# Mutating a minibinder against a cyanobacterial NIL domain

The target, a NIL domain-containing protein from Cyanophyceae: MKQAHLRYTTHVEKQPTAHLRIRIYLCQQEPIVSHLISQFGLSVNINQVVLEDRVFPRQVDLELHGTVAQVQQGLAYLASVSLAVQGKPNADGDSWYY

The starting binder, 90 residues long: MLSKEEMIEKGKEEAKKFAESKGLKFSDNPDYKIKDNYVIVTIPYDEKGIGAIGAIVIPKGNYVVFDANAKNEEDYEKQFEFVLSLFINQ

Computed backbone of the complex, before any changes:
């Protein structure tokens, strides 16, 4: 309890932010990014916007940034509103929860 | 928590960081759309490409960044509308 080094680690502004690259498939309009950033406290990169009028469901490639808990909650939400959520490996190999 | 002015500055900062992380050149000519509960910052590309790097920021300071690299103006508008549809209904 005496100002253990672990406490300083856990207060971190530099605490391990989870960084997850995913691909989701949407078949309906849903303000997913609003929910991710407002409700779950994430920050989000939309890596590519590719629109083809004849391709359904719509594919969206995202990067999620937040704590592990925030990412897990965001993934549970995304699984509830999309047809599929797929992880994408990154060069560091630290990204795939599915 | 953030004022609209602070959301604008946050959006510029995050859009620039995102563009730099992708090695993109961008203009010093940002555009703003200011709404009651969020701000959209767009920064056009610095080269002759069509498109912009953008950020949407909410009062809590969370944000989304996007890169709308477009083939033409119509494609840019479609990409931007799609990003908006992920943030707001319509």

The site spans a target helix (Ile32 to Ile37), the loop before it (Gln29 to Pro31), and a strand (Val44 to Val49) with Leu51, Arg58 and Val60 nearby. The binder pairs its fourth strand with that strand and lays its second helix alongside.

Every structure and outcome here is computed, not measured. Each mutant is compared with the parent, the best design so far. Mutated positions always belong to the binder.

## Isoleucine 58 to threonine, leucine 86 to arginine

Ile58 rests on target Ile37 and Ser38, while Leu86 meets target Ile32, Val33 and Val60. Is this mutant a gain or a loss for binding?

Seemingly a large loss, as predicted. No reliable pose emerges. Both mutations bring polarity to largely greasy contacts, so either could be responsible.

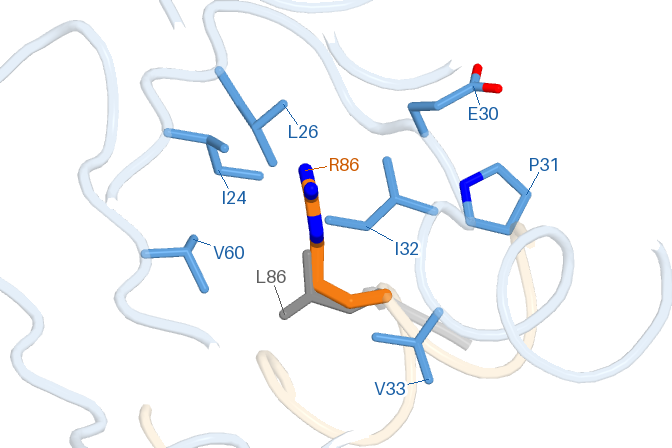
Leucine 86 to arginine, overlaid on the parent's pose near target Ile32, Val33 and Val60, with the old side chain gray, the new orange and target residues blue. Here and below, any dashes link polar atoms that lie close in one sampled model; only those that persist from model to model count as bonds in the text.

## Lysine 22 to threonine, isoleucine 58 to tyrosine

Lys22 grazes target Asn47, and Ile58 lies against target Ile37 and Ser38. Does this pair undermine what the parent does well?

Yes, predicted binding falls sharply. The binder cannot be placed with confidence. Tyrosine may be too bulky here, but its effect is not isolated.

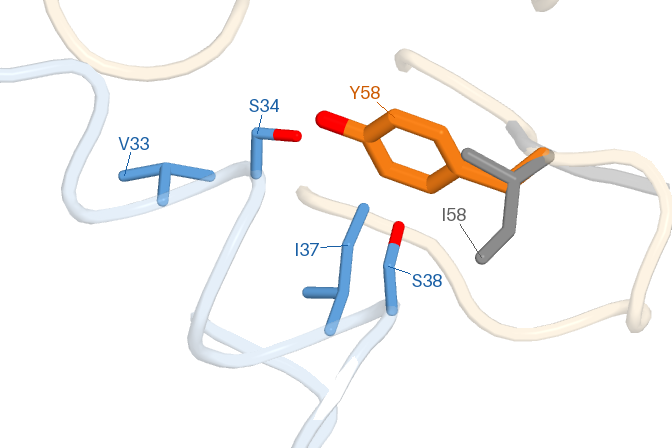
Isoleucine 58 to tyrosine, overlaid on the parent's pose beside target Ile37 and Ser38.

## Phenylalanine 82 to methionine, leucine 86 to glutamate

Phe82 covers target Val49, Leu51, Arg58 and Val60, and Leu86 sits against target Ile32, Val33 and Val60. What is the verdict?

Unfavorable: weaker predicted binding. The pose shifts, leaving Met82 on target Val49 and Val50, and Glu86 on target Pro31. Neither reaches target Val60, suggesting a loosened hydrophobic core.

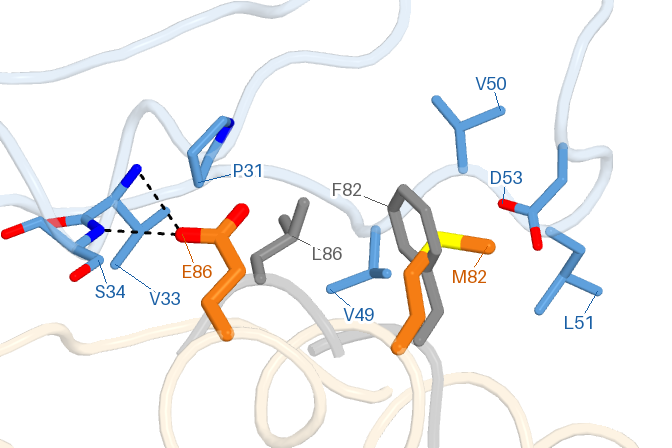
Phenylalanine 82 to methionine and leucine 86 to glutamate near target Pro31, Val49 and Val50, with the old binder overlaid on the new pose.

## Phenylalanine 87 to arginine, asparagine 89 to tryptophan

Phe87 leans on target Val33, Ser34 and Ile37, and Asn89 on target Pro31. Stronger or weaker?

Much weaker, by prediction. The pose is uncertain. Arginine probably suits this nonpolar helix face poorly, though tryptophan could also interfere.

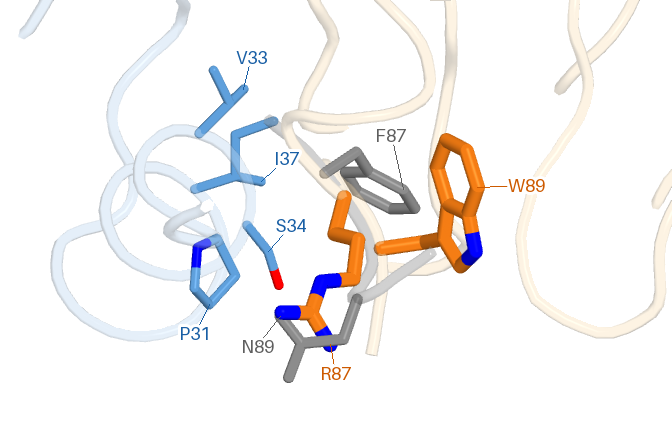
Phenylalanine 87 to arginine and asparagine 89 to tryptophan, with target Pro31, Val33 and Ile37.

## Lysine 60 to glutamine, glutamine 79 to lysine

Lys60 only brushes target Ser38, as Gln79 does target Val49 and Leu51. Would you call this a gain or a loss?

Seemingly a large gain in predicted binding, and this mutant becomes the parent. Gln60 makes no lasting contact, while Lys79 settles against target Leu51. Lysine's long hydrocarbon stem may cover the leucine while its charge stays solvated, but neither mutation can be credited alone.

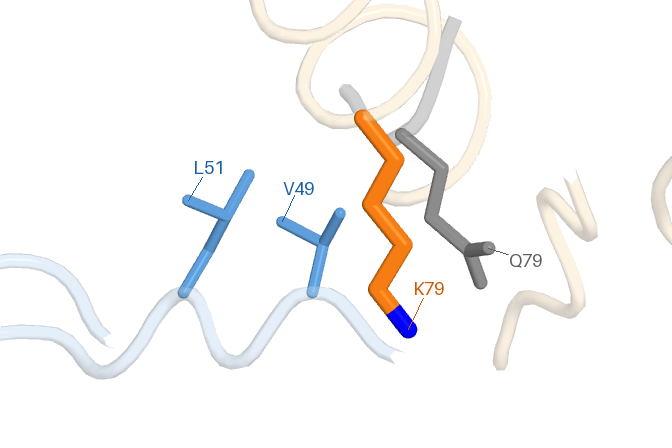
Glutamine 79 to lysine, beside target Val49 and Leu51.

## Serine 85 to phenylalanine

In the new parent, Ser85 skims target Gln29, Glu30 and Pro31. Does phenylalanine undermine the interface?

No, it builds on it: predicted binding improves, and the mutation is carried forward. Phe85 lies against the same loop, probably burying surface that serine cannot reach. Binder Asp67 gains a backbone hydrogen bond with target Ile46, and binder Lys79 bonds to the backbone of target Val49, although binder Ile58 leaves the target helix.

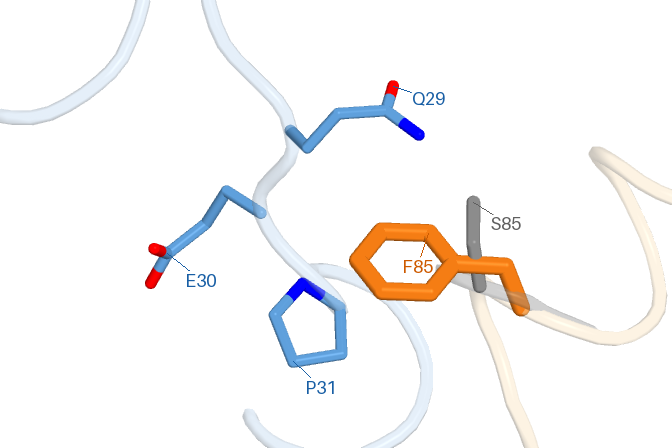
Serine 85 to phenylalanine, with target Gln29, Glu30 and Pro31.

## Leucine 86 to tryptophan

Leu86 now touches target Val33 and Val60, and forms backbone hydrogen bonds with target Val33 and Ser34. What is the verdict on tryptophan?

Unfavorable: far weaker predicted binding. Trp86 bonds to the backbone of target Glu30 and contacts target Pro31, Ile32 and Val33. Leucine's backbone bonds disappear, and both this position and binder Phe82 lose target Val60. The ring is probably too large to seat as leucine does.

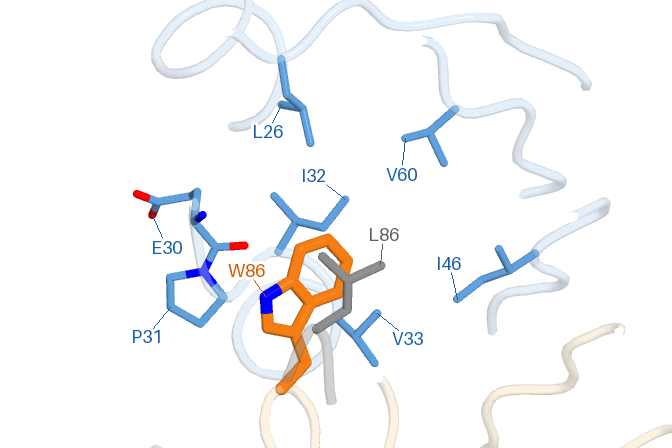
Leucine 86 to tryptophan, among target Glu30, Pro31, Ile32, Val33 and Val60.

## Phenylalanine 85 to aspartate

Phe85 covers the target loop from Gln29 to Pro31. Is binding stronger or weaker with aspartate?

Far weaker, as modelled. Asp85 hardly reaches the loop, and the backbone bond between binder Asp67 and target Ile46 goes. Lost ring contact is a likely cause, perhaps with repulsion from target Glu30.

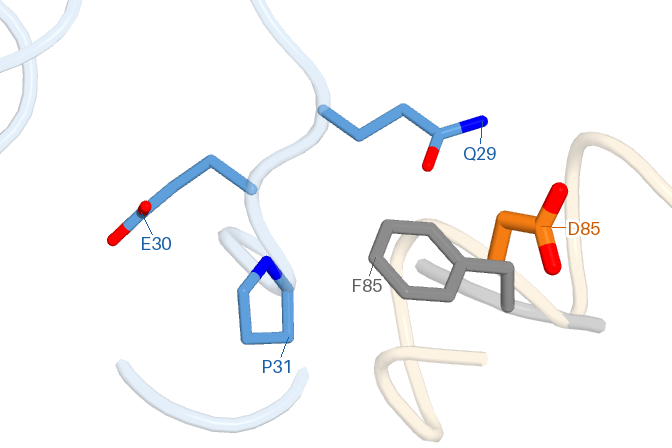
Phenylalanine 85 to aspartate, with target Gln29, Glu30 and Pro31.

## Aspartate 75 to glutamate, phenylalanine 82 to isoleucine

Asp75 has no persistent partner, whereas Phe82 spans target Val49, Leu51, Arg58 and Val60. A gain or a loss?

Seemingly a heavy loss of predicted binding. Glu75 reaches target Leu51, while Ile82 retains only target Val49 and Leu51. Isoleucine may be too short for this patch, though the pair leaves the cause open.

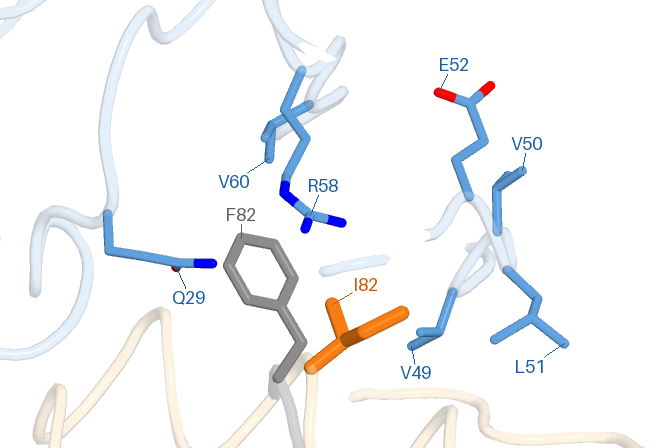
Phenylalanine 82 to isoleucine, with target Val49, Leu51, Arg58 and Val60.

## Tyrosine 63 to serine, phenylalanine 82 to isoleucine

Tyr63 lightly touches target Ile37, and Phe82 fills the patch between target Leu51 and Val60. Does this combination undermine the parent?

Yes, the prediction is much worse. Ser63 still grazes target Ile37. Ile82 meets target Val49, Leu51 and Arg58 but again misses Val60. That recurring gap suggests reach matters, although removing tyrosine could also hurt.

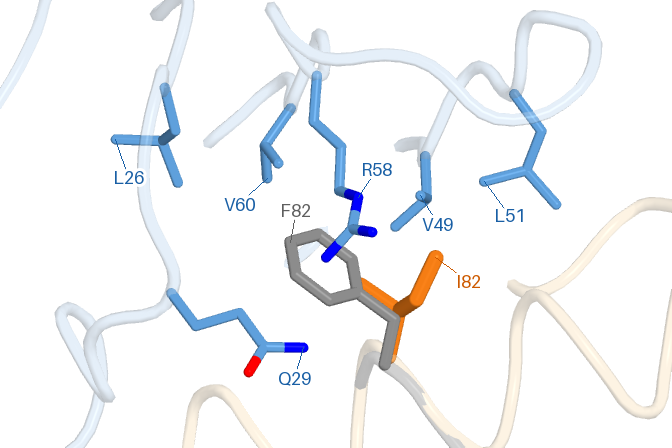
Phenylalanine 82 to isoleucine, near target Val49, Leu51, Arg58 and Val60.

## Aspartate 75 to glutamate

Asp75 makes no regular contact with the target. What is the verdict on lengthening it alone?

Unfavorable: a steep predicted drop. Glu75 just brushes target Leu51, and binder Phe87 loses target Val33. These small changes do not explain the drop, but the result means Ile82 cannot be assigned the earlier loss it shared with Glu75.

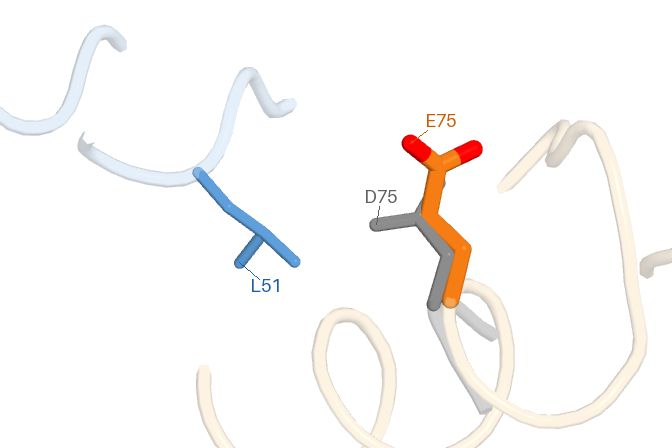
Aspartate 75 to glutamate, beside target Leu51.

## Phenylalanine 85 to tyrosine, leucine 86 to histidine

Phe85 rests on the target loop, and Leu86 on target Val33 and Val60. Stronger or weaker?

Much weaker, computationally. No dependable pose is found. A polar histidine among valines is a plausible cause, but tyrosine's added hydroxyl is not cleared.

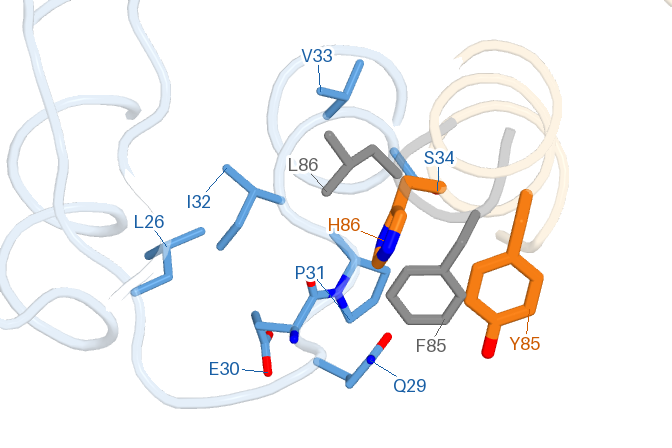
Phenylalanine 85 to tyrosine and leucine 86 to histidine, with target Gln29, Pro31 and Val33.

## Valine 64 to methionine, valine 65 to phenylalanine

Val64 contacts target Val33 and Ile46. Val65 touches target Asn45 and forms a backbone bond with target Ile46. Is enlarging them a gain or a loss?

Seemingly a severe loss in predicted binding. The binder's placement becomes uncertain. Compact, branched valines favor strands, and larger replacements may crowd the pairing.

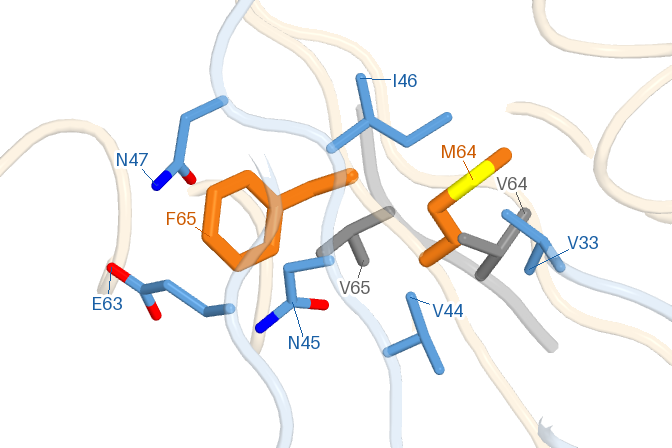
Valine 64 to methionine and valine 65 to phenylalanine, with target Val33, Asn45 and Ile46.

## Phenylalanine 85 to methionine, leucine 86 to tyrosine

Phe85 lies along target Gln29 to Pro31, while Leu86 tucks against target Val33 and Val60. Do these mutations undermine that arrangement?

Yes, expected binding drops greatly. Met85 keeps only target Gln29, Tyr86 makes merely glancing contacts, and binder Phe82 loses target Val60. As with tryptophan, a ring at 86 may fit badly, though methionine's thinner coverage could contribute.

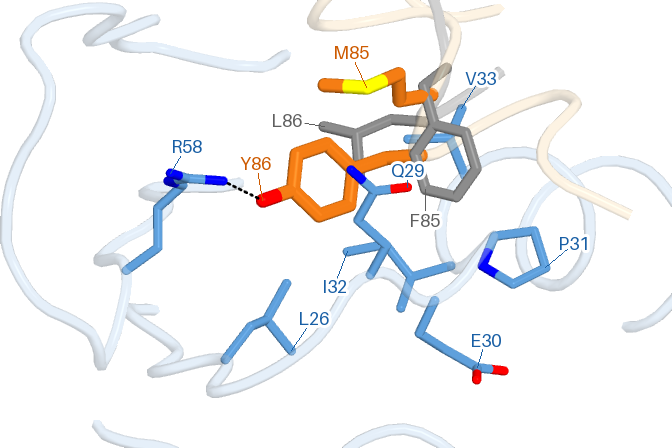
Phenylalanine 85 to methionine and leucine 86 to tyrosine, with target Gln29, Pro31 and Val33.

## Lysine 22 to glutamate, leucine 86 to glutamate

Lys22 now hydrogen-bonds to the backbone of target Asn47, and Leu86 contacts target Val33 and Val60. What is the verdict?

Unfavorable: much weaker predicted binding. The pose moves, Glu22 loses its partner, and Glu86 scarcely meets target Pro31 and Ser34. Glutamate can neither donate lysine's hydrogen bond nor be buried as easily as leucine, so both may matter.

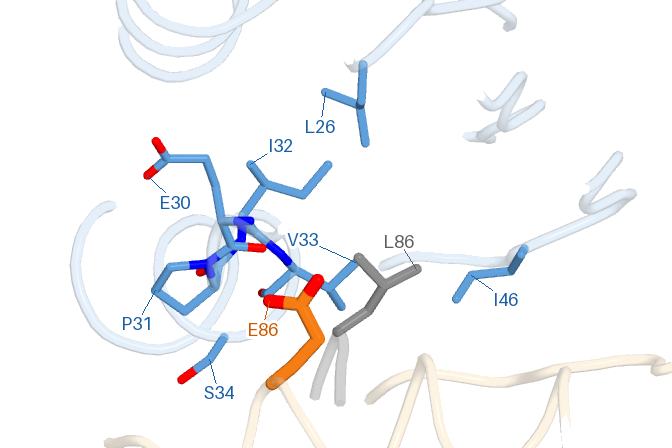
Leucine 86 to glutamate, near target Pro31, Val33 and Ser34.

## Aspartate 67 to asparagine

Asp67 shares a backbone hydrogen bond with target Ile46. Is the neutral version stronger or weaker?

Far weaker, by prediction. Asn67 loses that bond, binder Lys79 leaves target Val49, and binder Phe85 leaves target Pro31. Aspartate's charge may help position this region, but the contacts do not show how.

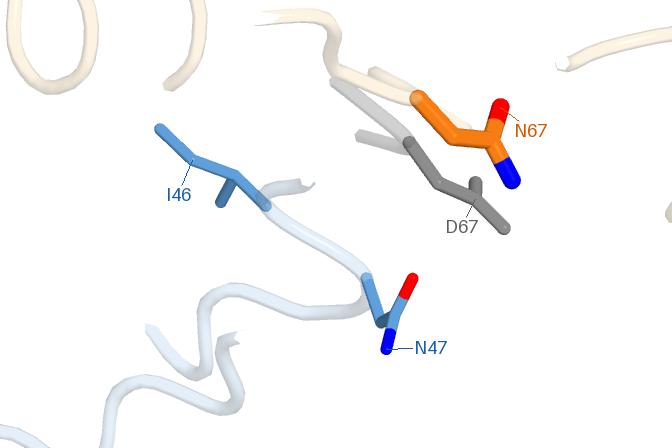
Aspartate 67 to asparagine, beside target Ile46 and Asn47.

## What this target wants from a binder

The best design combines lysine 60 to glutamine, glutamine 79 to lysine and serine 85 to phenylalanine. Its modelled interface is confident, and its predicted binding is far better than the starting binder's.

Its sequence: MLSKEEMIEKGKEEAKKFAESKGLKFSDNPDYKIKDNYVIVTIPYDEKGIGAIGAIVIPQGNYVVFDANAKNEEDYEKKFEFVLFLFINQ

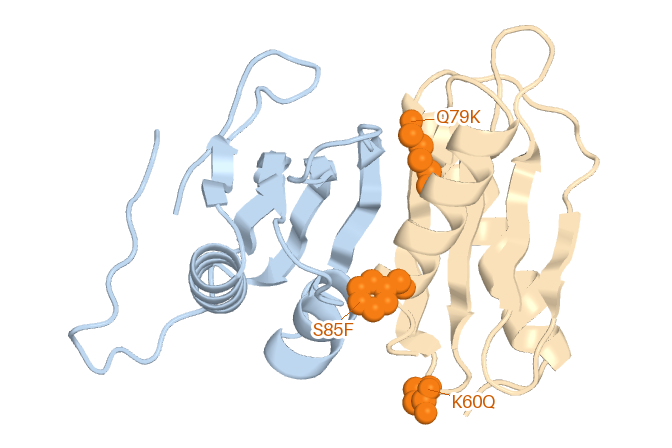
The final complex, with the target pale blue, the binder pale orange and the side chains that differ from the start as orange spheres.

The predictions favor a binder strand paired with the target at Ile46, keeping compact valines at 64 and 65 and aspartate at 67. On the binder helix, they favor leucine at 86 against target Val33 and Val60, and phenylalanine at 85 over the Gln29 to Pro31 loop. Evidence from paired mutations also supports Phe82 reaching target Val60, Phe87 on the target helix, and Lys79 beside target Leu51, together with Gln60.

They disfavor aspartate at 85, tryptophan at 86, and probably any polar or bulky replacement for that leucine. Even conservative changes at binder Asp67 and Asp75 carry large predicted costs, so both are best kept.